The target was a bacterial Trp-rich protein of the TIGR02450 family, and the binder was an antibody Fv. The site lay mostly on the target's β-strands and adjoining loops, where aromatic side chains sit among charged ones.

Target sequence: MRQRPRSRITPPRPPRPPNRFSRLKLPGSKWTALQPQNQEKHFVVHDWVETQSEELEIEAIQSHRFYKIHWKALKNADKWQMGWH

Starting Fv: VH: QVHLVQSGSELKKPGASVKVSCKASGYPVSELRIKWVRQAPGQGLEWMGWILEEVKYSAYAQGFTGRFVFSLDTSVDTAFLEISSLKTEDTGIYYCATNVWGRGGRNPGLHFAMDVWGRGTLVTVSS VL: QSVLTQPPSASGTPGQSVNISCSGSSSNIVLTNVYWYQQLPGTAPKLLIYRFNKRPSGVPDRFSGSKSDTSASLAISGLRSEDEADYYCATHDASTGVGLFGGGTKLTVL

A model of the two together, with the target as the first chain:
């Protein structure tokens, strides 16, 4: 849908560029969830689930819960920020 | 390279307290997950828990949730284990250990690994 | 609760190979994060193996690790007298979020 703001109330935001990172550097990387679920804000990527997997095993630091996510999920800059913030 | 230097042996009576130190060098202690491990005389290794200042969180294994407190003093890059109301069964060697972030993503699963160890602090609790 | 079971002892003669087992459960789904530690008498433990089969720099390739569904194994080939030590497996226990050591295996080299 074409964005057409009303005058001076809320201009449309530009799309956020995706996060840029090397797949080689994903294991061990630190991430912040910008829309945290279950109060889980800080994550670390442990490793790929298995050889040639596109899924990563990540740990929520506060809860110690482990999750599997597709590596491309980390490209979404509305949901993820590189580093712990 | 990261080194952990632990405080010397302690001889205590039941009911006293002890504070074991673990000084990090070569890396800021605030960015390390510092793990604590106990080894009673003639026994195996017990994982006590860990502290990570960067996210201000610590975790304690079952059995270590009461009298055991992990803390840090970042001004001197030192981690501490404090044990209160000492009992004779607290006698043992207390190790601090950590893992550092590897280059280029190598060693990423070592976040729970202990590739750097202190030499241990013997705490003896006897009447 | 979660337990890592190791044989209490193992033995071999110089030049032999030995295997030390570490048995977990399906609740230890993170057994891909199996670690092996060597503890020489009177010393702090030393990391031998991480993520079930990887060696840190400086660990000889005669130490190797493997796993199956709920079990891991440490293999030591070309056994030497200096390998006489206690060996511990460890893992992260996803059900509790805390690490766990096996009971340890005393290796004797005869």
């Amino acid at each position: 849908m074409r964005q057409r703001p009303r005058s001076r109330i809320t201009p449309p935001r530009p799309p956020r560029p995706p996060n840029r990172f090397s797949r080689l550097k994903l294991p061990g990387s630190k991430w912040t969830a910008l829309q945290p679920q279950n109060q889980e804000k800080h994550f670390v990527v442990h490793d790929w689930v298995e050889t040639q997997s596109e899924e990563l095993e990540i740990e929520a630091i506060q809860s110690h819960r482990f999750y599997k996510i597709h590596w491309k999920a980390l490209k979404n800059a509305d949901k993820w920020q590189m580093g712990w913030h | 390279q990261v080194h952990l230097v632990q405080s010397g042996s302690e001889l205590k009576k039941p009911g006293a307290s002890v504070k074991v130190s673990c000084k990090a060098s070569g890396y800021p202690v605030s960015e390390l997950r510092i793990k604590w491990v106990r080894q009673a005389p003639g026994q195996g290794l017990e994982w006590m828990g860990w502290i990570l200042e960067e996210v201000k969180y610590s975790a304690y294994a079952q059995g270590f949730t009461g009298r055991f407190v992990f803390s840090l003093d970042t001004s001197v890059d030192t981690a501490f284990l404090e044990i209160s109301s000492l009992k004779t069964e607290d006698t043992g060697i207390y190790y601090c250990a950590t893992n550092v972030w590897g280059r280029g993503g190598r060693n990423p699963g070592l976040h729970f690994a202990m590739d750097v160890w202190g030499r241990g602090t013997l705490v003896t609790v006897s009447s | 609760q979660s337990v890592l079971t190791q044989p209490p002892s193992a033995s071999g003669t110089p030049g032999q190979s030995v295997n030390i087992s570490c048995s977990g459960s399906s609740s230890n789904i993170v057994l891909t994060n199996v670690y092996w530690y060597q503890q020489l008498p009177g010393t702090a433990p030393k990391l031998l193996i991480y993520r079930f089969n990887k060696r840190p720099s400086g660990v000889p390739d005669r130490f190797s690790g493997s796993k199956s569904d709920t079990s891991a194994s440490l293999a030591i080939s070309g056994l030497r007298s200096e390998d006489e030590a206690d060996y511990y497996c460890a893992t992260h226990d996803a059900s509790t979020g805390v690490g766990l050591f096996g009971g340890g295996t005393k290796l004797t080299v005869l």

All structures and binding effects here were computed, not measured. Numbering is sequential along each chain; antibody residues are marked VH or VL, and unmarked residues are the target's.

At the start, CDR-H2 gathered VH Leu52, VH Glu54 and VH Val55 around Trp84, while VH Trp50 lay against Ile61 and His64. Salt bridges joined VH Glu54 to Lys30, VH Arg33 to Glu59 and VL Arg51 to Asp47. Each round mutated the current lead, initially this Fv.

## Round 1

VH Phe112Tyr added a hydroxyl to the CDR-H3 ring resting on His46, and VL Arg51Ala removed the CDR-L2 salt bridge to Asp47. The variant was predicted to bind far more weakly. It could not be placed reliably on the target, so the lost charge pair is only a plausible cause.

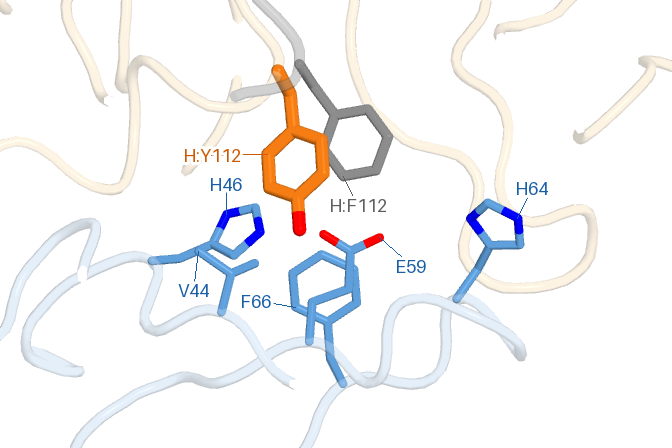
VH Phe112Tyr overlaid on the earlier pose near His46 and Glu59, with the old side chain gray, the new one orange and target residues blue. Throughout, dashed lines are the polar contacts of just the one model drawn; the description keeps to bonds found in a majority of the models.

## Round 2

VH Leu52Pro changed a residue touching Trp84, while VH Phe112Trp enlarged the ring on His46. Predicted binding fell steeply, and no dependable pose emerged. Proline may have distorted CDR-H2, or the indole may have been too bulky.

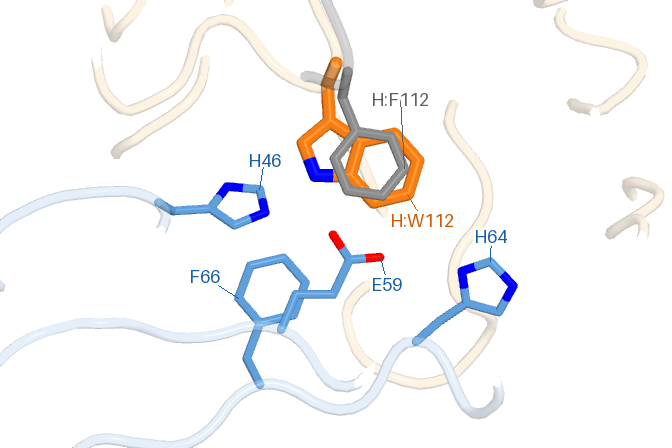
VH Phe112Trp overlaid on the earlier pose, near His46, His64 and Phe66.

## Round 3

VH Leu52Tyr put a ring in place of the leucine against Trp84, and VL Thr32Ser trimmed a CDR-L1 residue that grazed Glu57. This pair was predicted to bind much more weakly, with no trustworthy placement. Disturbed packing around Trp84 is one possibility.

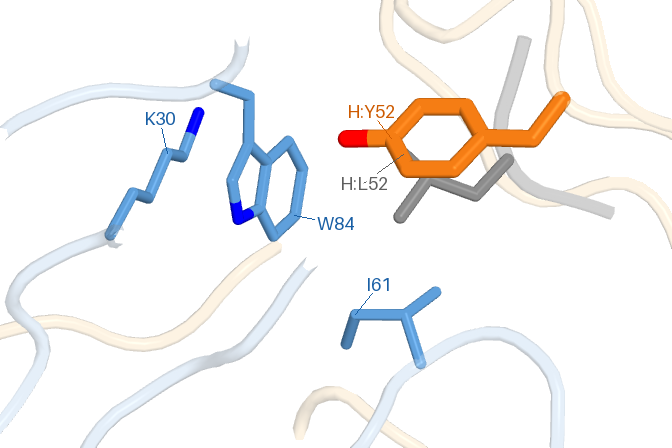
VH Leu52Tyr with Lys30, Ile61 and Trp84.

## Round 4

VH Pro108Ala altered a CDR-H3 residue with no stable contact, and VL Gly97Lys replaced a CDR-L3 glycine whose backbone hydrogen-bonded to His64. Predicted binding was essentially unchanged, and neither mutation was kept. The alanine met Pro27, the lysine lay on Ser63, and VH Tyr57 reached Ile61, perhaps offsetting the lost hydrogen bond.

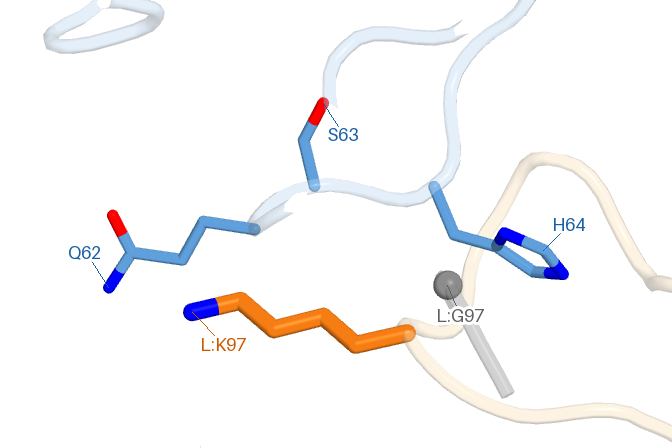
VL Gly97Lys near Ser63 and His64, with the old binder overlaid on the new pose.

## Round 5

VH Leu52Pro, at the Trp84 contact, was paired with VL Gly97Ser, at the backbone bond to His64. The Fv was predicted to bind far more weakly and had no convincing pose. Since VL position 97 had just tolerated lysine, proline seemed the likelier cause.

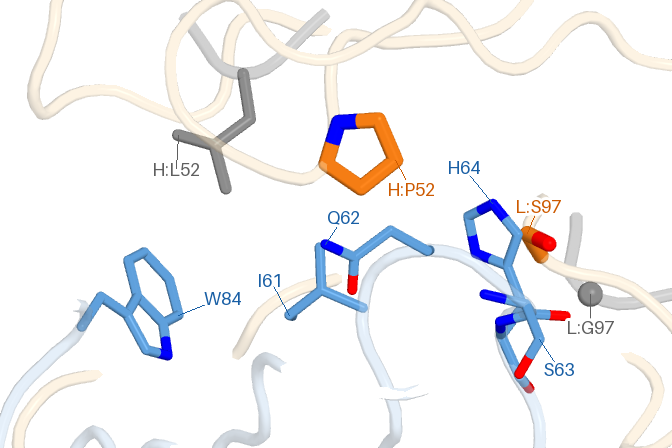
VH Leu52Pro and VL Gly97Ser overlaid on the earlier pose, with Trp84 and His64.

## Round 6

VH Leu52Lys brought a charge to the Trp84 contact, and VL Arg51Tyr removed the one paired with Asp47. Much weaker binding was predicted. The complex was too uncertain to interpret, though losing either hydrophobic packing or a salt bridge could have been costly.

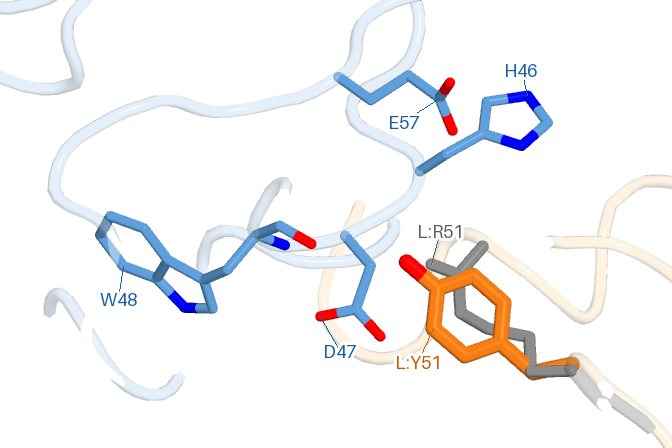
VL Arg51Tyr overlaid on the earlier pose, near Asp47 and Glu57.

## Round 7

VH Phe112Tyr returned at the His46 contact, now with VL Asn33Lys, which replaced a hydrogen-bond partner of Glu57. The variant was predicted to bind about as tightly as the current lead, which stayed. Tyrosine still rested on His46, while lysine formed a salt bridge with Glu57 and touched Phe66. That tolerance suggested the lost arginine had been round 1's main problem.

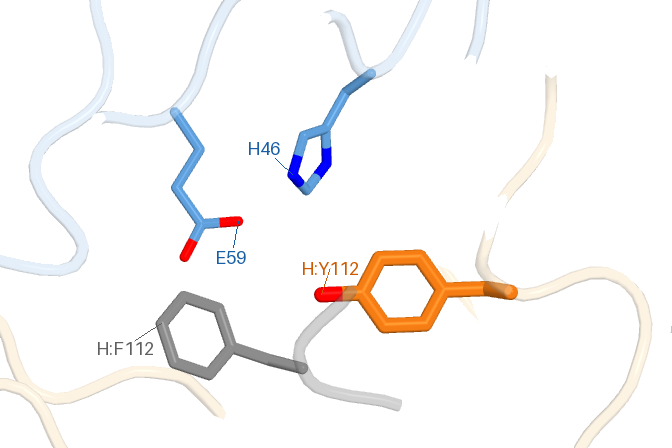
VH Phe112Tyr near His46 and Glu59, with the old binder overlaid on the new pose.

## Round 8

VH Trp101Tyr changed a CDR-H3 residue lacking a consistent partner, and VL Arg51Gln neutralized the side chain paired with Asp47. Together they were predicted to weaken binding. Neither new residue engaged the target steadily, so the missing salt bridge was the simplest explanation.

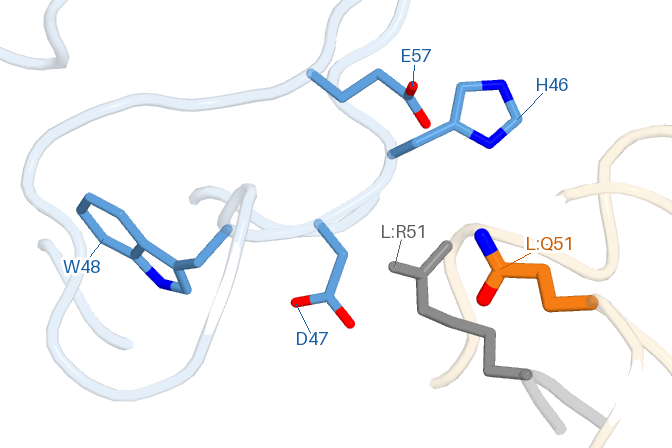
VL Arg51Gln with His46, Asp47 and Glu57.

## Round 9

VH Leu52Asn made the residue on Trp84 polar, while VH His111Ala shortened a CDR-H3 side chain with no persistent contact. The prediction was for far weaker binding, without a credible pose. Asparagine may suit the indole poorly, or the histidine may have supported its own loop.

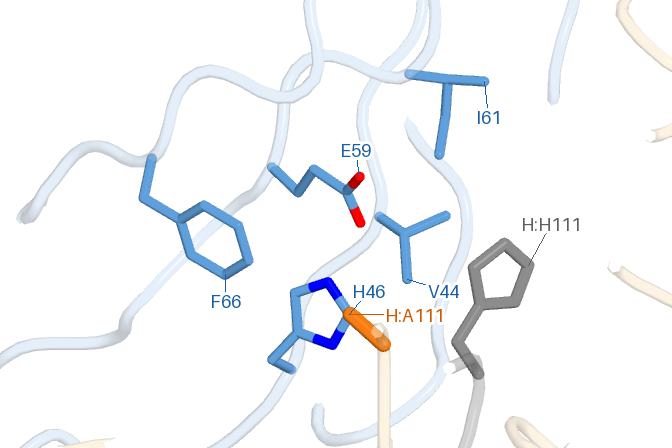
VH His111Ala with Val44, His46 and Glu59.

## Round 10

VH Arg33Glu reversed the CDR-H1 charge paired with Glu59. VH Tyr57Ser removed a ring that lay on Gln62 and hydrogen-bonded to its backbone. This variant was predicted to bind more tightly and became the current lead.

The glutamate hydrogen-bonded to His64, while the serine only brushed Gln62. VL Leu31 gained packing on Arg65, VL His92 left Phe66, and VL Arg51 now paired with Glu57. The new bond and rearranged VL contacts probably outweighed the losses, though neither mutation was tested alone.

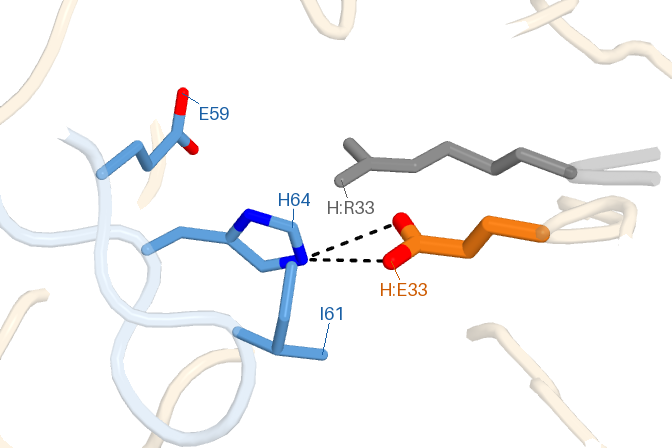
VH Arg33Glu with Glu59, Ile61 and His64.

## Round 11

VH Pro108Leu replaced a proline now skimming Pro27. VL Leu31Trp enlarged the CDR-L1 residue that lay on Arg65 and shared a main-chain hydrogen bond with Phe66. Binding was predicted to be weaker. In a shifted pose, VH Leu108 reached Asp47, but the tryptophan found no stable partner and VL Ala94 lost Arg65. The indole may not have fitted leucine's place.

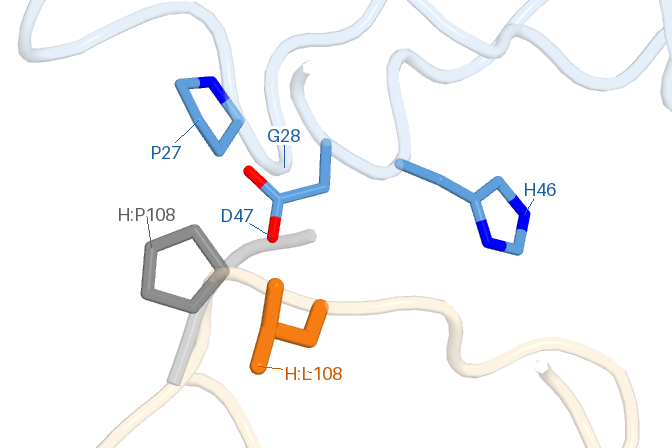
VH Pro108Leu with Pro27, His46 and Asp47.

## Round 12

VH Ser57Thr added a methyl at the faint Gln62 contact, and VL Arg51Trp removed the salt bridge to Glu57. The pair was predicted to bind more weakly. Threonine still only grazed Gln62, while tryptophan settled on His46 and Phe66, and VH His111 on Val44. The Fv moved and VL Leu31 lost Arg65 and Phe66, so the new packing apparently did not repay the losses.

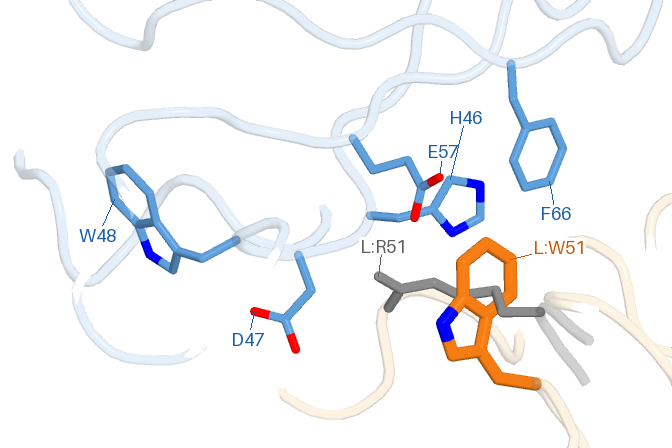
VL Arg51Trp with His46, Glu57 and Phe66.

## Round 13

VH Pro108Ala, at the marginal Pro27 contact, came with VL Thr32Phe, where threonine lay against His64. The variant was predicted to bind far more weakly. Alanine packed against Pro27 and phenylalanine against Arg65 and Phe66, but VL Leu31 lost both those partners and VL Ala94 lost Arg65. With the alanine tolerated in round 4, the ring probably did the damage by displacing its neighbours.

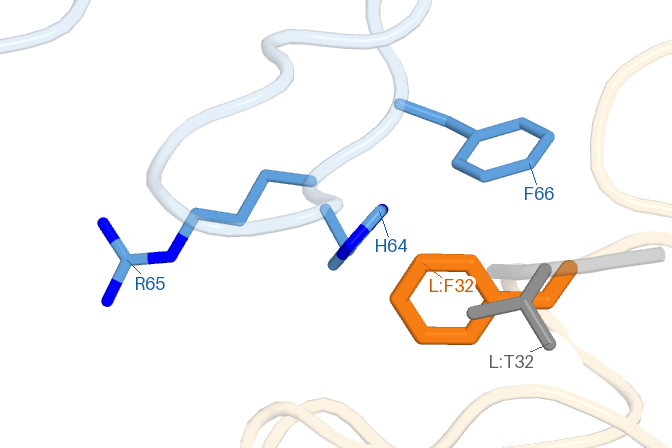
VL Thr32Phe near His64, Arg65 and Phe66, with the old binder overlaid on the new pose.

## Round 14

VH Ser57Thr, beside Gln62, was combined with VL Leu31Phe, at the contact with Arg65 and Phe66. Predicted binding weakened. Threonine added little, phenylalanine held no steady contact, and VL Ala94 left Arg65. The shifted pose let VH Trp50 hydrogen-bond to His64, VH His111 touch Val44 and VL His92 regain Phe66, seemingly too little compensation.

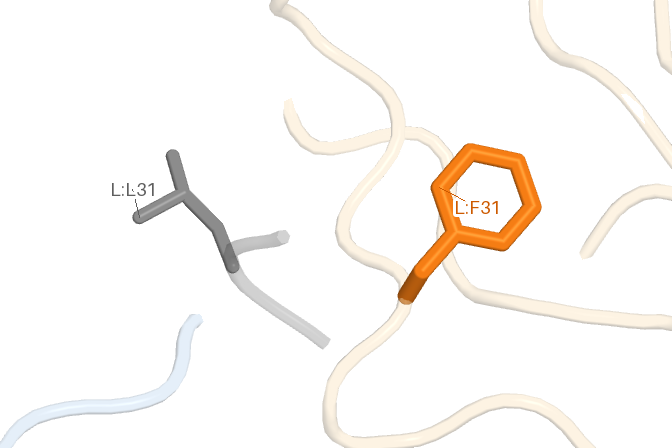
VL Leu31Phe, with the old binder overlaid on the new pose and no target residue near enough to draw.

## Round 15

VH Leu52Tyr changed the leucine on Trp84, and VL Leu31Tyr the one engaging Arg65 and Phe66. This Fv was predicted to bind more weakly. As the pose moved, VH Tyr52 packed on Ile61 and Trp84, VH Val55 reached Ile61, and VL Arg51 hydrogen-bonded to His46. However, VL Tyr31 disengaged and VL Ala94 lost Arg65, again suggesting that rings suit VL position 31 poorly.

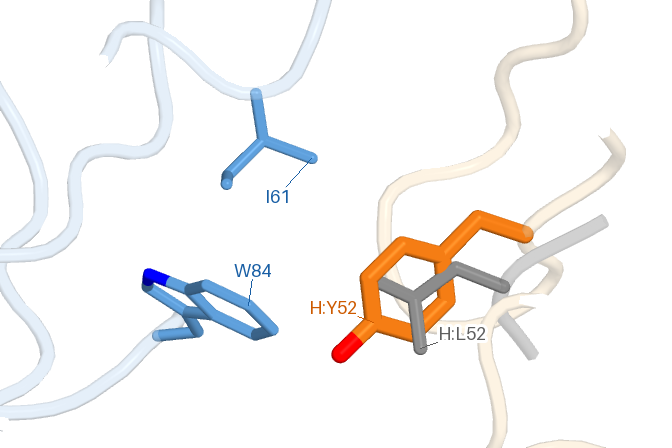
VH Leu52Tyr with Ile61 and Trp84.

## Round 16

VH Pro108Leu revisited the slight Pro27 contact, while VL Arg51Thr removed Glu57's charged partner. Weaker binding was predicted. Neither new side chain held the target, and the Fv shifted, freeing VL Leu31 from Arg65 and Phe66. The arginine may have helped position VL as a whole.

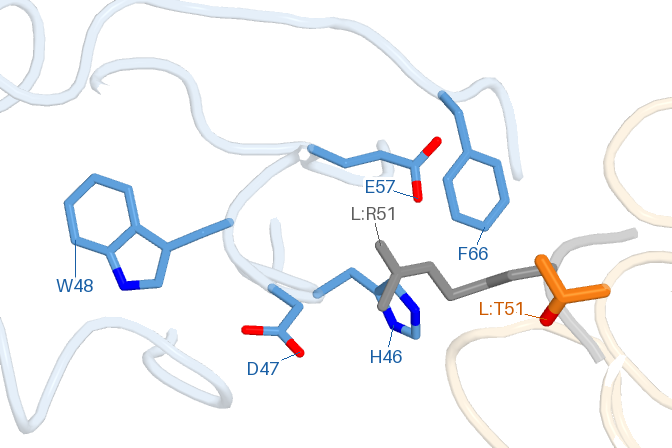
VL Arg51Thr with Asp47, Glu57 and Phe66.

## Round 17

VH Ser57Gly and VH Pro108Ile changed residues lightly touching Gln62 and Pro27, respectively. The result was predicted to bind more weakly. Glycine made no lasting contact, and isoleucine just reached Asp47. VH Arg103 came close to the similarly charged Lys30, and VL Leu31 lost Arg65 and Phe66; either could have contributed.

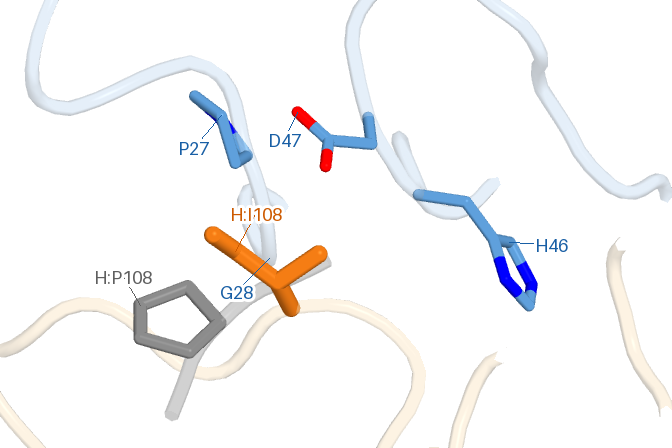
VH Pro108Ile with Pro27, Gly28 and Asp47.

## Round 18

VH Val55Ile extended the side chain lying on His42 and Trp84, and VH Ser57Tyr restored the original ring where serine grazed Gln62. The variant was predicted to bind far more tightly and became the current lead.

The pose shifted and VH Trp101 lost Val44, but isoleucine reached Ile61 while keeping valine's partners, and tyrosine packed on Gln62. Together they probably filled out the CDR-H2 surface without dislodging VL Leu31, although their shares could not be separated.

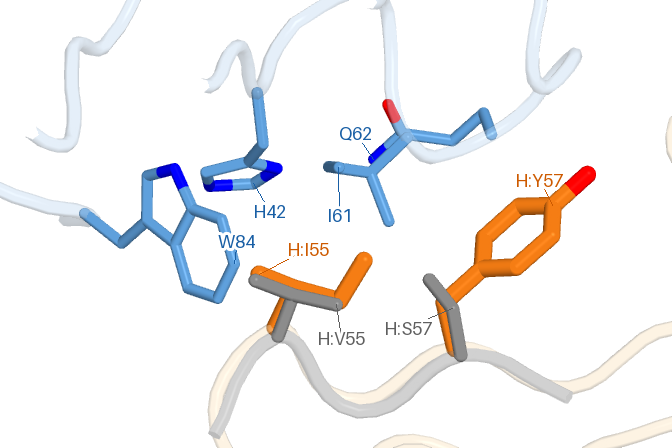
VH Val55Ile and VH Ser57Tyr with His42, Ile61, Gln62 and Trp84.

## The final design

The round 18 Fv was the best overall, with a confidently modelled interface, and was predicted to bind far more tightly than the start. With VH Tyr57 restored, it differed only by VH Arg33Glu and VH Val55Ile.

Final Fv: VH: QVHLVQSGSELKKPGASVKVSCKASGYPVSELEIKWVRQAPGQGLEWMGWILEEIKYSAYAQGFTGRFVFSLDTSVDTAFLEISSLKTEDTGIYYCATNVWGRGGRNPGLHFAMDVWGRGTLVTVSS VL: QSVLTQPPSASGTPGQSVNISCSGSSSNIVLTNVYWYQQLPGTAPKLLIYRFNKRPSGVPDRFSGSKSDTSASLAISGLRSEDEADYYCATHDASTGVGLFGGGTKLTVL

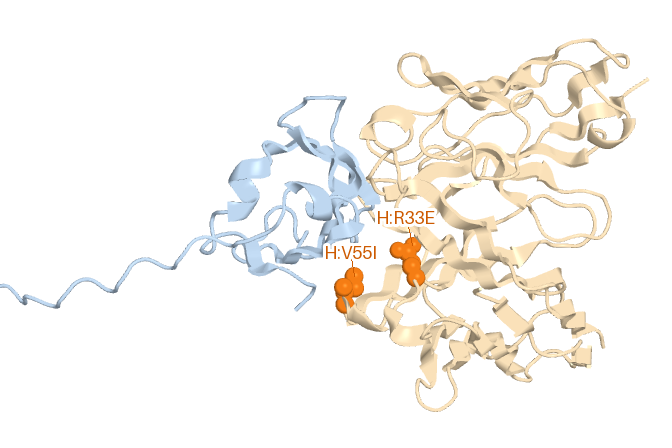
The whole final complex, with the target pale blue, the Fv pale orange, and VH Glu33 and VH Ile55 as orange spheres.

## What the target wants

The predictions favored aliphatic packing around Trp84, with leucine at VH 52 and an isoleucine at VH 55 that also reached His42 and Ile61. Beside them, aromatic VH Trp50 and VH Tyr57 covered the Ile61–Gln62 loop. The favored polar contacts were glutamate at VH 33 for His64, glutamate at VH 54 for Lys30, and arginine at VL 51 for Glu57.

Main-chain hydrogen bonds tied VH Leu110 to His46 and VL Leu31 to Phe66. Modest side chains, VL Leu31, VL Thr32 and VL Ala94, appeared to suit the His64–Phe66 strand, and every variant predicted to be weaker after round 10 had lost VL Leu31's contacts.

Because mutations came in pairs, the cautions are inferences. The predictions argued against replacing VH Leu52 or VL Arg51, placing aromatic rings at VL 31 or 32, and putting leucine or isoleucine at VH 108. They favored added packing that left these existing contacts in place.